Fitting an antibody Fv to a charged helical face of YfbR

This site on the HD domain of the Escherichia coli 5'-deoxynucleotidase YfbR posed an awkward chemical problem. Its helices mix acidic and basic side chains with only small hydrophobic patches, so a binder has to find partners for the charges it takes out of water.

Target sequence: VSEHSLQVAMVAHALAAIKNRKFGGNVNAERIALLAMYHDASEVLTGDLPTPVKYFNSQIAQEYKAIEKIAQQKLVDMVPEELRDIFAPLIDEHAYSDEEKSLVKQADALCAY

Starting Fv: VH: EVQLVQSGAEVKKPGSSVKVSCKASGGIFRNFAISWVRQAPGQGLEWMGGITVGEGTTNYAQKFQGRVTITADESTSTAYMELSSLRSEDTAVYYCARSYSGVWTTFHSWGQGTLVTVSS VL: NFMLTQPHSVSESPGKTVTISCTRSSGSIEIEGVYWYQQRPGSAPTTVIYRDNNRPSGVPDRFSGSIDSSSNSASLTISGLKTEDEADYYCQSQDIYKDIYVFGGGTKLTVL

Here is the predicted structure of the unmutated complex.
Amino acid sequence: VSEHSLQVAMVAHALAAIKNRKFGGNVNAERIALLAMYHDASEVLTGDLPTPVKYFNSQIAQEYKAIEKIAQQKLVDMVPEELRDIFAPLIDEHAYSDEEKSLVKQADALCAY
Amino acid sequence: EVQLVQSGAEVKKPGSSVKVSCKASGGIFRNFAISWVRQAPGQGLEWMGGITVGEGTTNYAQKFQGRVTITADESTSTAYMELSSLRSEDTAVYYCARSYSGVWTTFHSWGQGTLVTVSS
Amino acid sequence: NFMLTQPHSVSESPGKTVTISCTRSSGSIEIEGVYWYQQRPGSAPTTVIYRDNNRPSGVPDRFSGSIDSSSNSASLTISGLKTEDEADYYCQSQDIYKDIYVFGGGTKLTVL
Repeated sequence: VSEHSLQVAMVAHALAAIKNRKFGGNVNAERIALLAMYHDASEVLTGDLPTPVKYFNSQIAQEYKAIEKIAQQKLVDMVPEELRDIFAPLIDEHAYSDEEKSLVKQADALCAY
Repeated sequence: EVQLVQSGAEVKKPGSSVKVSCKASGGIFRNFAISWVRQAPGQGLEWMGGITVGEGTTNYAQKFQGRVTITADESTSTAYMELSSLRSEDTAVYYCARSYSGVWTTFHSWGQGTLVTVSS
Repeated sequence: NFMLTQPHSVSESPGKTVTISCTRSSGSIEIEGVYWYQQRPGSAPTTVIYRDNNRPSGVPDRFSGSIDSSSNSASLTISGLKTEDEADYYCQSQDIYKDIYVFGGGTKLTVL
């Protein structure tokens, strides 16, 4: 999990930089790297399920998403109160913009092959 | 520290609408989830609904579905709750409360409350 | 949807301990979590316990929370009662699938 998240962060940073430099984008590459670092933080609590198991059928996928949401809630509750406004939006993908989600997802896919 | 300041008390006639504002200061507004909770005189707290500010996603308690609209304006860091077709039983103090976006674990900050009185 | 049931009132003497219960009608209170709020007369609520047994800064350690999975209930325990603890107390839980919140009916704590 942590090795994967670091790799995704490096790739996401590169994708953001390429988008800005070569394709006229205007994303915050440093923020993209941070989002990528934390996008799977809940796996510390849930463990990483193989993609075929996660999406075996629609019921299992729904239950896994609920488990992820609970894990994210628990992680945020573990953060010192003074720091929660910094870490909560990194842990919870609902705080990502559509463009940020897309870049992190692309980087994640590239790291998985 | 996040502070929530609500608009002032209102007196409304049955059948009209009310729109209460909740201005946030501190923190990053788009990362908040804002809920609206009301309390009729002598009664308990009742969750009405909320909005995940960054996504704009709303969820409403079934009791209020169709009568409540919750919105947020990122440019002014202000959330709004509009309740239509007012009745006398809608007389209550309306609170806004903040949690983190998508992580609705607790209400960390509460507004001071807005008294809405519905009378003819 | 689910309901959270609290006793309507409890009372106890200064220095003693009181426990306020909160029973969830369906779904797991342990999984969904429970949160506790204090409301003094004329004031907005404030959080005294978040997710089961955690205290925000500024809340005295005489406030504690617990979960009993077998009865699908939670408890707020206030030890060393002070007259300033006299307030209404609400439990709150969620339905993680529907992204909704439900409050208990509230408990009036009287410190005699």

Every structure and binding effect described here was predicted by computation, not measured. H: and L: mark the antibody's heavy and light chains, each numbered sequentially, and target residues have no prefix. Each mutant was built on, and compared with, the best design so far, the incumbent.

The first mutant was L:I96→H + L:Y97→N, in CDR-L3. The isoleucine lay against A66, K69 and I70, while the tyrosine covered Q62, E63 and A66 and hydrogen-bonded to E63. From what the model said, the pair likely diminished binding. No reliable pose emerged, but the more polar replacements may have sacrificed packing along this helix.

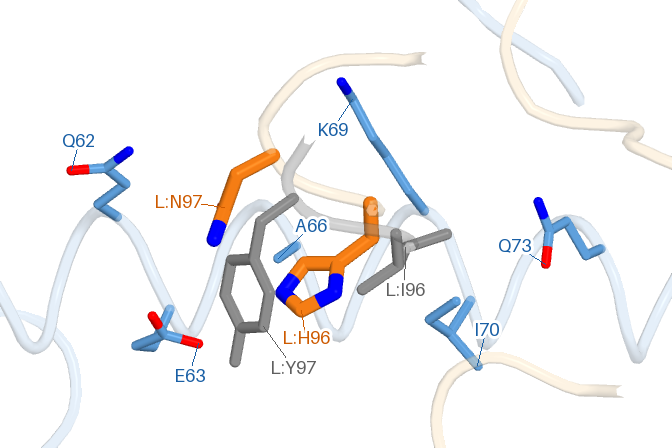
L:I96→H + L:Y97→N beside E63, A66, K69 and I70, with old side chains gray, new ones orange and target residues blue. The close-ups each come from a single predicted structure, whose polar contacts are dashed; only those that persist from model to model count as bonds in the text.

H:G102→P + L:Y97→R changed a CDR-H3 glycine that grazed D92 and H94, plus the tyrosine over E63. The predicted affinity roughly equalled the incumbent's. The proline stayed marginal, and the arginine formed a salt bridge with E63, perhaps offsetting the lost ring packing.

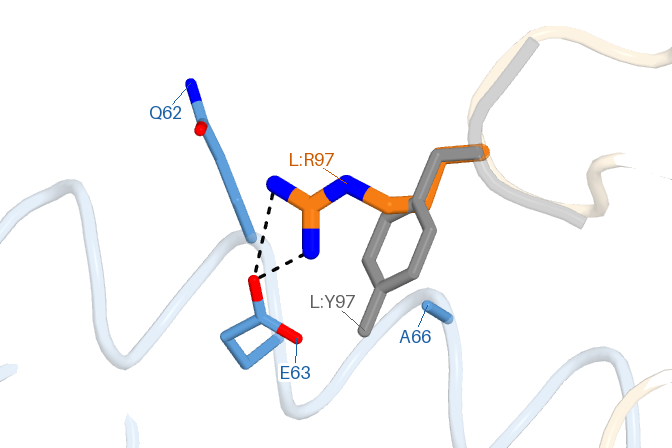
L:Y97→R near Q62, E63 and A66.

H:Y100→H + L:Y50→R replaced two tyrosines around R84. The first, in CDR-H3, also touched D85 and A88; the second, in the framework, touched D77 and hydrogen-bonded to R84. This variant was a weaker predicted binder than the incumbent and could not be placed confidently. Losing ring contacts with R84, or putting a positive charge beside it, could be responsible.

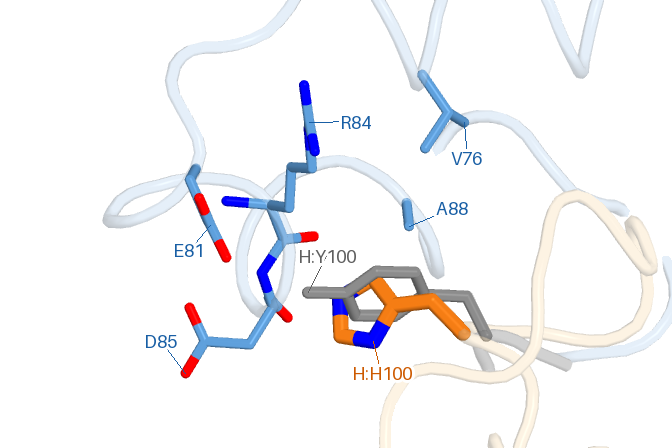
H:Y100→H near R84, D85 and A88.

H:S101→Q + H:H108→R altered CDR-H3 where the serine skimmed D92, H94 and A95 and the histidine just reached R84. The mutant was predicted to bind less strongly. With no dependable pose, repulsion between the new arginine and R84 was only a guess.

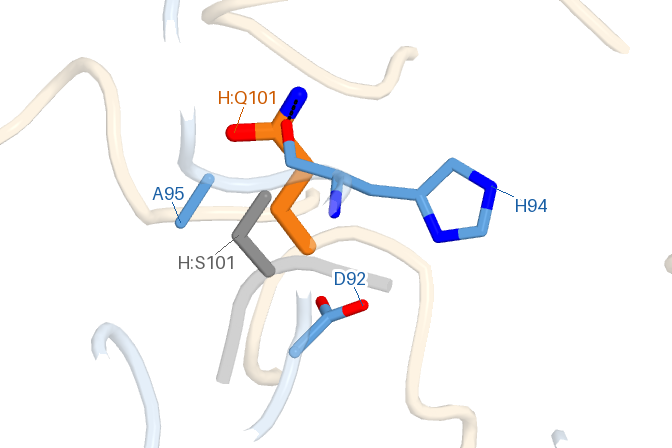
H:S101→Q near D92, H94 and A95.

L:R51→H removed a CDR-L2 arginine that hydrogen-bonded to Q73, leaned on K74 and formed a salt bridge with D77. The predicted direction for binding was downward. The new geometry was uncertain, but histidine, shorter and mostly neutral, would be a poor substitute in that salt bridge.

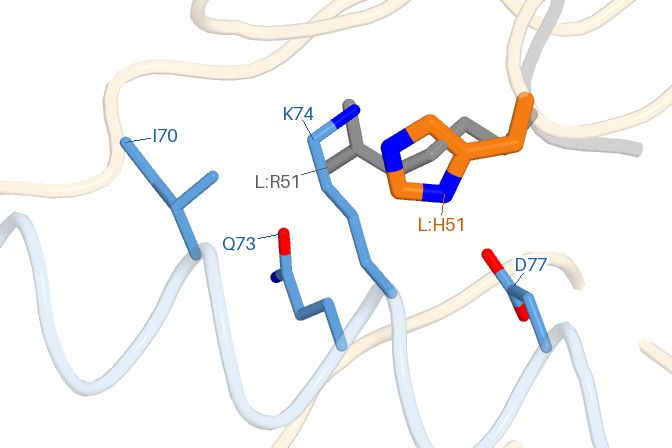
L:R51→H near Q73, K74 and D77.

H:T106→H + L:Y97→R paired a CDR-H3 position lacking stable target contact with the tyrosine on Q62, E63 and A66. With these edits, computed binding came out stronger, and the mutant became the incumbent. L:R97 bridged to E63 while still touching A66, and H:H106 found no lasting partner. The charge pair plausibly helped, but the same arginine had brought no gain alongside H:G102→P, so neither edit could take sole credit.

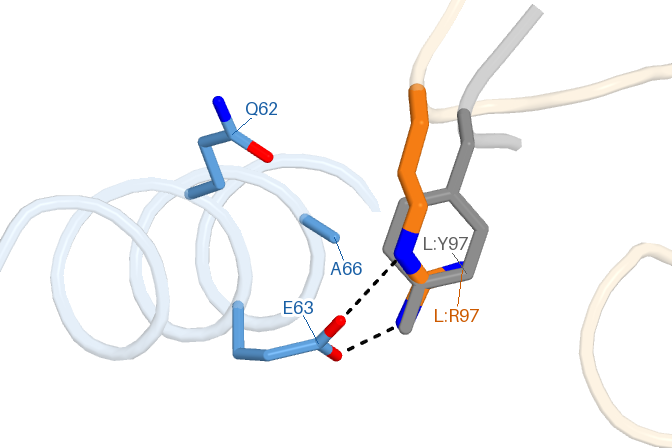
L:Y97→R beside Q62, E63 and A66.

H:G54→Q + H:E55→N edited CDR-H2, where the glycine had no regular contact and the glutamate rested on H94 and paired with K101. The model suggested that this diminished binding. The pose shifted, with H:Q54 against R31 and H:N55 touching S97 and hydrogen-bonding to the backbone of A95 and Y96. These contacts apparently did not repay the loss of those with H94 and K101.

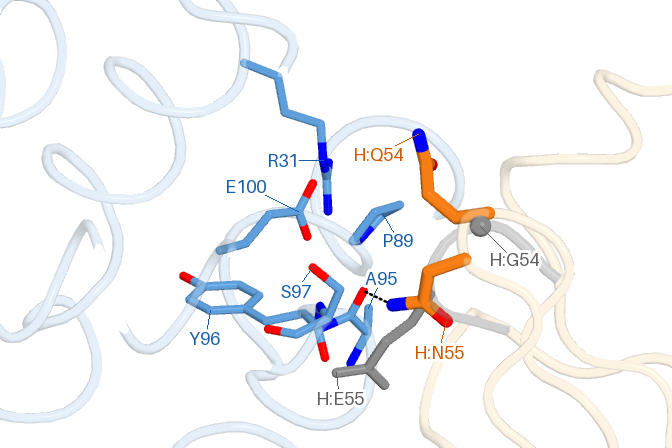
H:G54→Q + H:E55→N near R31, A95, Y96 and S97, with the old binder overlaid on the new pose.

H:N31→F + H:Y100→K + H:G102→K + H:V103→H changed the CDR-H1 contact with P89, the tyrosine on R84 and D85, and two residues whose backbones bonded to D92, the valine also engaging Q73. The predicted affinity trailed the incumbent's by a wide margin, and no trustworthy pose emerged. Losing the ring and crowding the loop near D92 were both plausible causes.

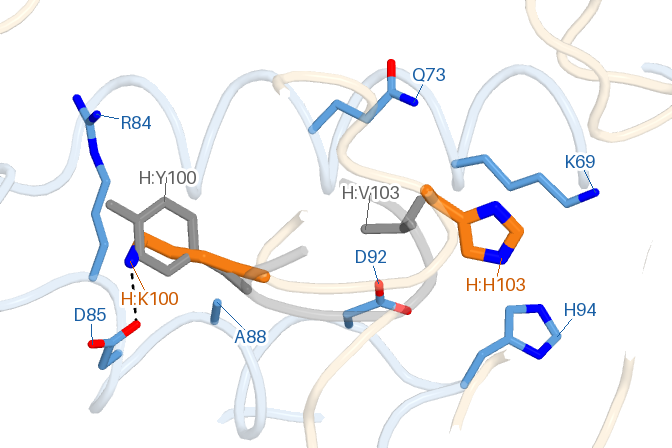
H:Y100→K + H:V103→H near Q73, R84, D85 and D92.

H:W104→F shrank a CDR-H3 tryptophan that sat on V76. As a variant of the incumbent, it was modelled as a weaker binder. The phenylalanine held no steady contact, and the H:R98 salt bridge to D85 and the H:S101 hydrogen bond to D92 disappeared. The cost may have come from this wider loop rearrangement.

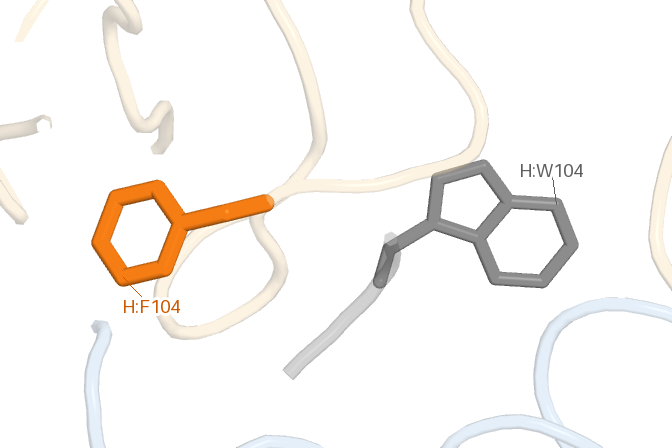
H:W104→F, with the old binder overlaid on the new pose and no target residue close enough to draw.

H:E55→D + H:T105→P shortened the acid touching H94 and K101 and replaced a CDR-H3 threonine that brushed Q73. The mutant was predicted to bind slightly more strongly and became the incumbent. H:D55 hydrogen-bonded to H94, including backbone to backbone, and H:P105 settled against Q73. Either a closer polar fit or a stiffer loop could have helped.

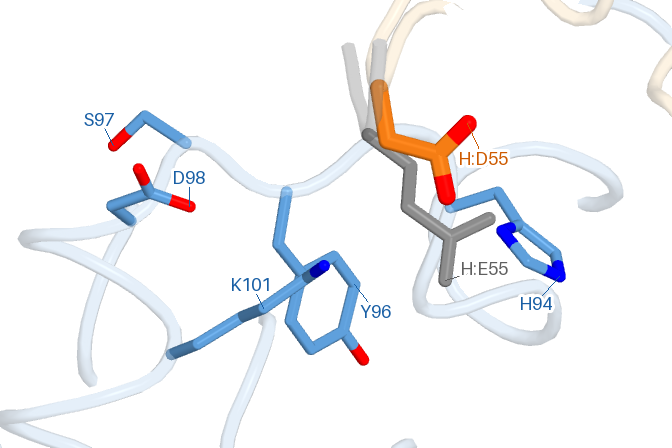
H:E55→D near H94, S97 and K101.

H:G54→I + H:W104→S + L:P56→S + L:I96→V spanned both chains. The glycine and proline grazed H94 and E81 respectively, the tryptophan now covered Q73, V76, D77 and R84, and the isoleucine touched K69 and I70. Predicted binding moved neither up nor down appreciably. H:S104 lost the tryptophan's contacts, but H:I54 reached A95, Y96 and S97, L:S56 hydrogen-bonded to E81, and L:V96 kept its packing. Gains and losses may have cancelled.

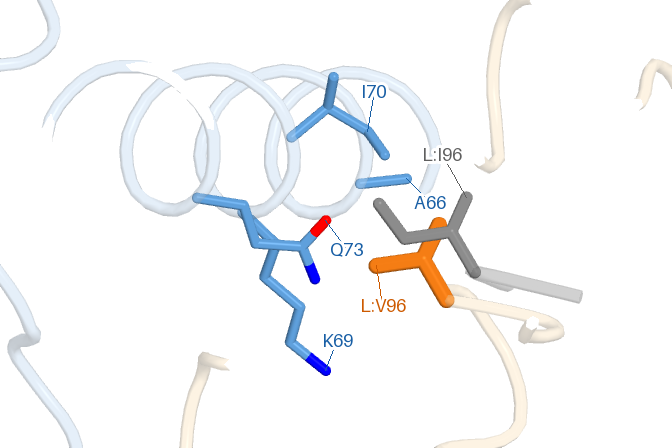
L:I96→V near A66, K69 and I70.

H:T52→V + L:I96→V made conservative changes at a CDR-H2 contact with H94 and the CDR-L3 contact with K69 and I70. Computed binding came out about equal to the incumbent's. Both valines kept those partners, as their similar branched shapes would suggest. L:V96 added A66 and a backbone hydrogen bond to K69 without evident benefit.

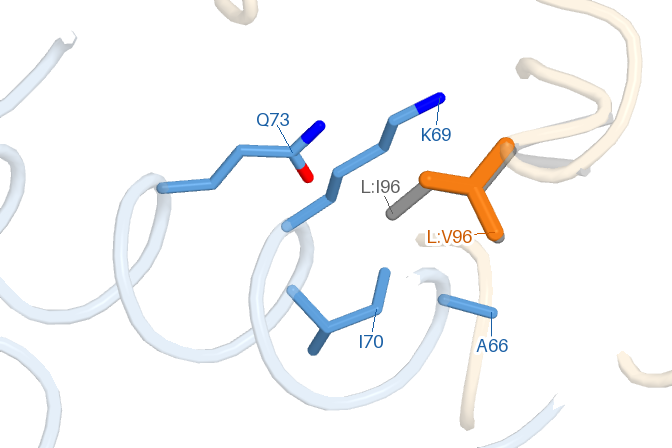
L:I96→V beside A66, K69, I70 and Q73.

H:V103→A + H:W104→S trimmed the valine on D92 and the tryptophan spanning Q73, V76, D77 and R84. According to the model, this likely had little effect on binding. H:S104 hardly reached D92, while H:A103 made backbone hydrogen bonds to Q73 and D92. Such bonds need no large side chain, which may explain the tolerance.

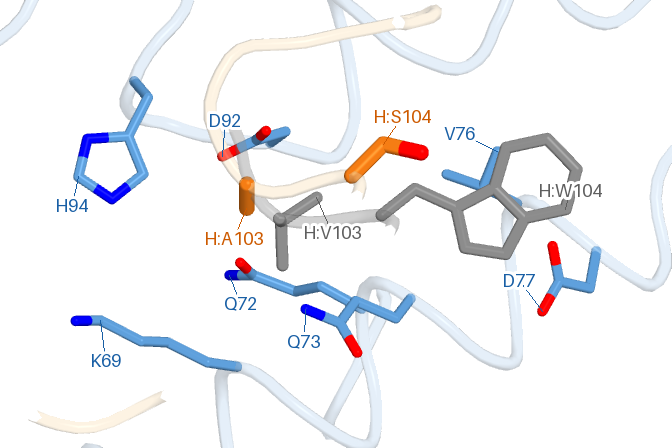
H:V103→A + H:W104→S near Q73, V76, D77 and D92.

H:I28→T + H:T52→V + L:D52→N + L:I96→V revisited the contacts with H94, K69 and I70, adding CDR-H1 and CDR-L2 positions that had no stable target partner. The predicted affinity slightly exceeded the incumbent's, and all four edits were carried forward. The valines sat as they had when their pairing was neutral, and H:T28 and L:N52 stayed unengaged, so these contacts did not explain the gain.

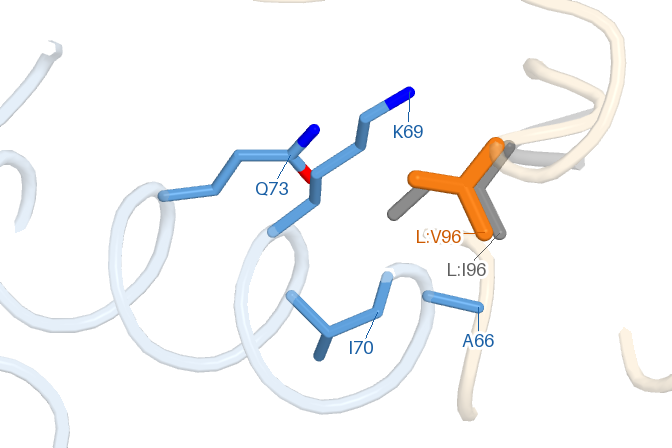
L:I96→V with A66, K69 and I70.

H:N31→F + H:T57→S + L:R55→H + L:D99→E changed, in order, a contact with P89, a faint one with H94, an unengaged position and a salt bridge to K69. This variant was modelled as about equally effective. H:F31 spread across R31, P89 and A95, L:E99 preserved the bridge, and the other two remained peripheral. The added packing may have been offset by H:W104 leaving Q72 and Q73.

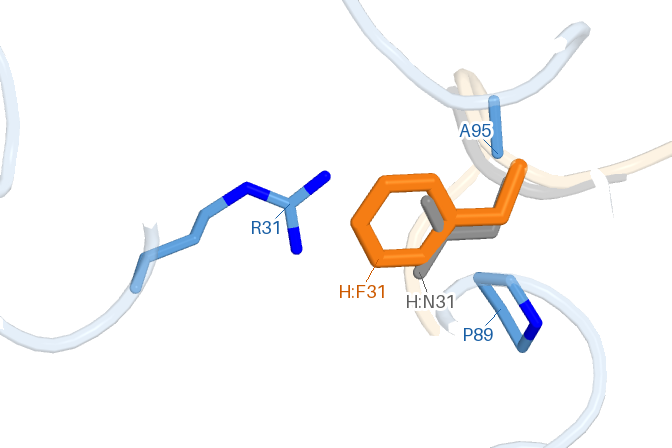
H:N31→F near R31, P89 and A95.

H:R98→V removed a CDR-H3 arginine paired with D85. The mutant was predicted to bind about as strongly as the incumbent. Valine made no lasting contact, but the H:V103 backbone gained hydrogen bonds to Q73 and D92. Either these compensated or the salt bridge had been worth little.

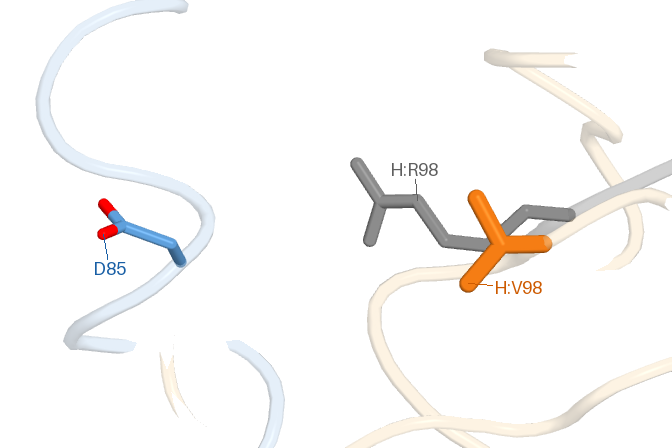
H:R98→V near D85.

H:N31→Y + H:S101→W + L:P56→H + L:Q94→L replaced the asparagine on P89, the proline near E81, and two hydrogen-bonding residues, the serine at D92 and the glutamine at Q73. The computed direction for binding was downward. H:Y31 and L:H56 gained hydrogen bonds to R31 and E81 respectively, but H:W101 lay on H94 and L:L94 scarcely met Q73. The lost polar bonds probably mattered more than the new ones.

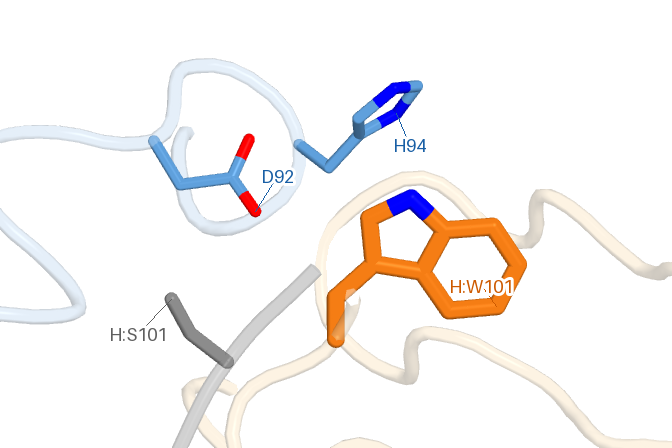
H:S101→W near D92 and H94, with the old binder overlaid on the new pose.

H:D55→I + H:S101→M replaced the aspartate bonded to H94 and K101 and the serine that touched A88 and P89 and bonded to D92. Predicted binding came out weaker than the incumbent's. H:I55 rested on A95, Y96 and S97, and H:M101 on Q72, V76, A88 and D92. Hydrophobic packing seemed a poor exchange for the salt bridge and hydrogen bonds.

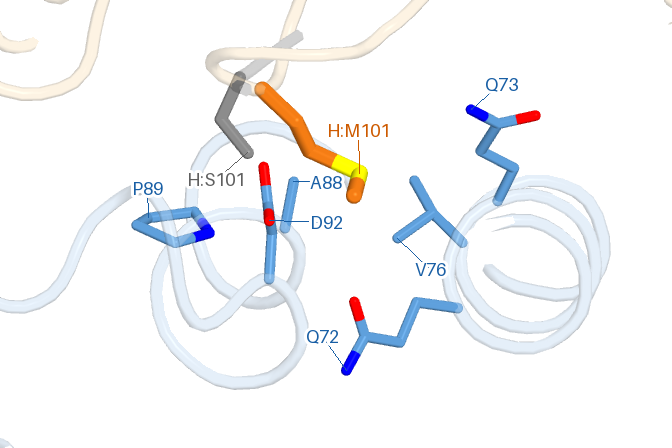
H:S101→M near Q72, V76, A88 and D92.

H:W104→I replaced the tryptophan, which by then lay against Q72, Q73, V76 and D92. From what the model said, it likely enhanced binding slightly, and it was kept. Isoleucine held on to Q73 and V76, while the H:V103 backbone gained bonds to Q73 and D92. It may have let the loop settle while retaining packing that phenylalanine and serine lacked, although those were tried in earlier backgrounds.

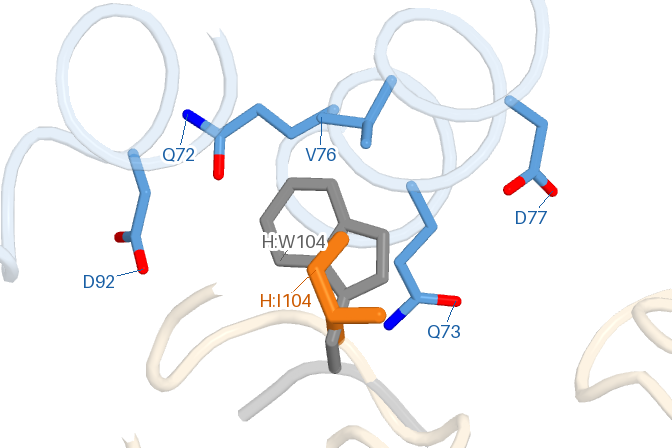
H:W104→I near Q72, Q73, V76 and D92.

That mutant was the best overall, predicted to bind far better than the start, with moderate confidence in its interface. It carried H:I28→T + H:T52→V + H:E55→D + H:W104→I + H:T105→P + H:T106→H + L:D52→N + L:I96→V + L:Y97→R.

Final Fv: VH: EVQLVQSGAEVKKPGSSVKVSCKASGGTFRNFAISWVRQAPGQGLEWMGGIVVGDGTTNYAQKFQGRVTITADESTSTAYMELSSLRSEDTAVYYCARSYSGVIPHFHSWGQGTLVTVSS VL: NFMLTQPHSVSESPGKTVTISCTRSSGSIEIEGVYWYQQRPGSAPTTVIYRNNNRPSGVPDRFSGSIDSSSNSASLTISGLKTEDEADYYCQSQDVRKDIYVFGGGTKLTVL

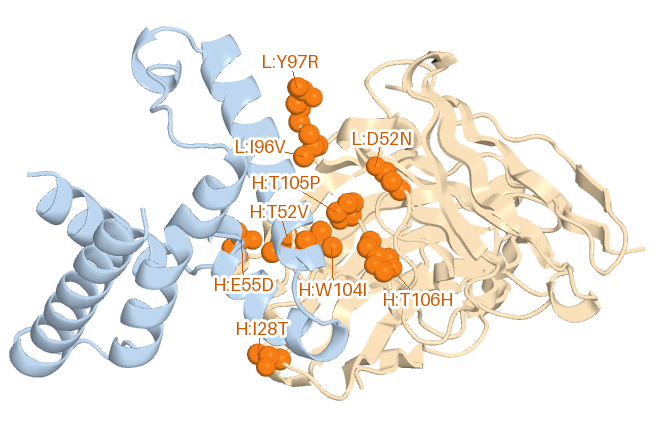
The final complex, with the target pale blue, the binder pale orange and side chains that differ from the start as orange spheres.

On the light chain, the predictions favored complementary charges along the target helix: L:R51 at D77, L:R97 at E63 and an acid at L:99 facing K69. Of these, only L:R51 was tested alone. The better designs also kept valine or isoleucine at L:96 against I70, L:Q94 bonded to Q73, and the tyrosines L:Y50 and H:Y100 around R84.

On the heavy chain, they favored an acid at H:55 near H94 and K101, a small polar H:S101 at D92, and a CDR-H3 backbone able to bond to Q73 and D92. Compact H:I104 and H:P105 supplied packing at Q73, with the isoleucine also reaching V76, whereas the H:R98 salt bridge appeared dispensable. The predictions argued against histidine at L:51, phenylalanine at H:104, and combinations that put positive charge near R84, enlarged H:101 or traded polar partners for hydrophobic bulk.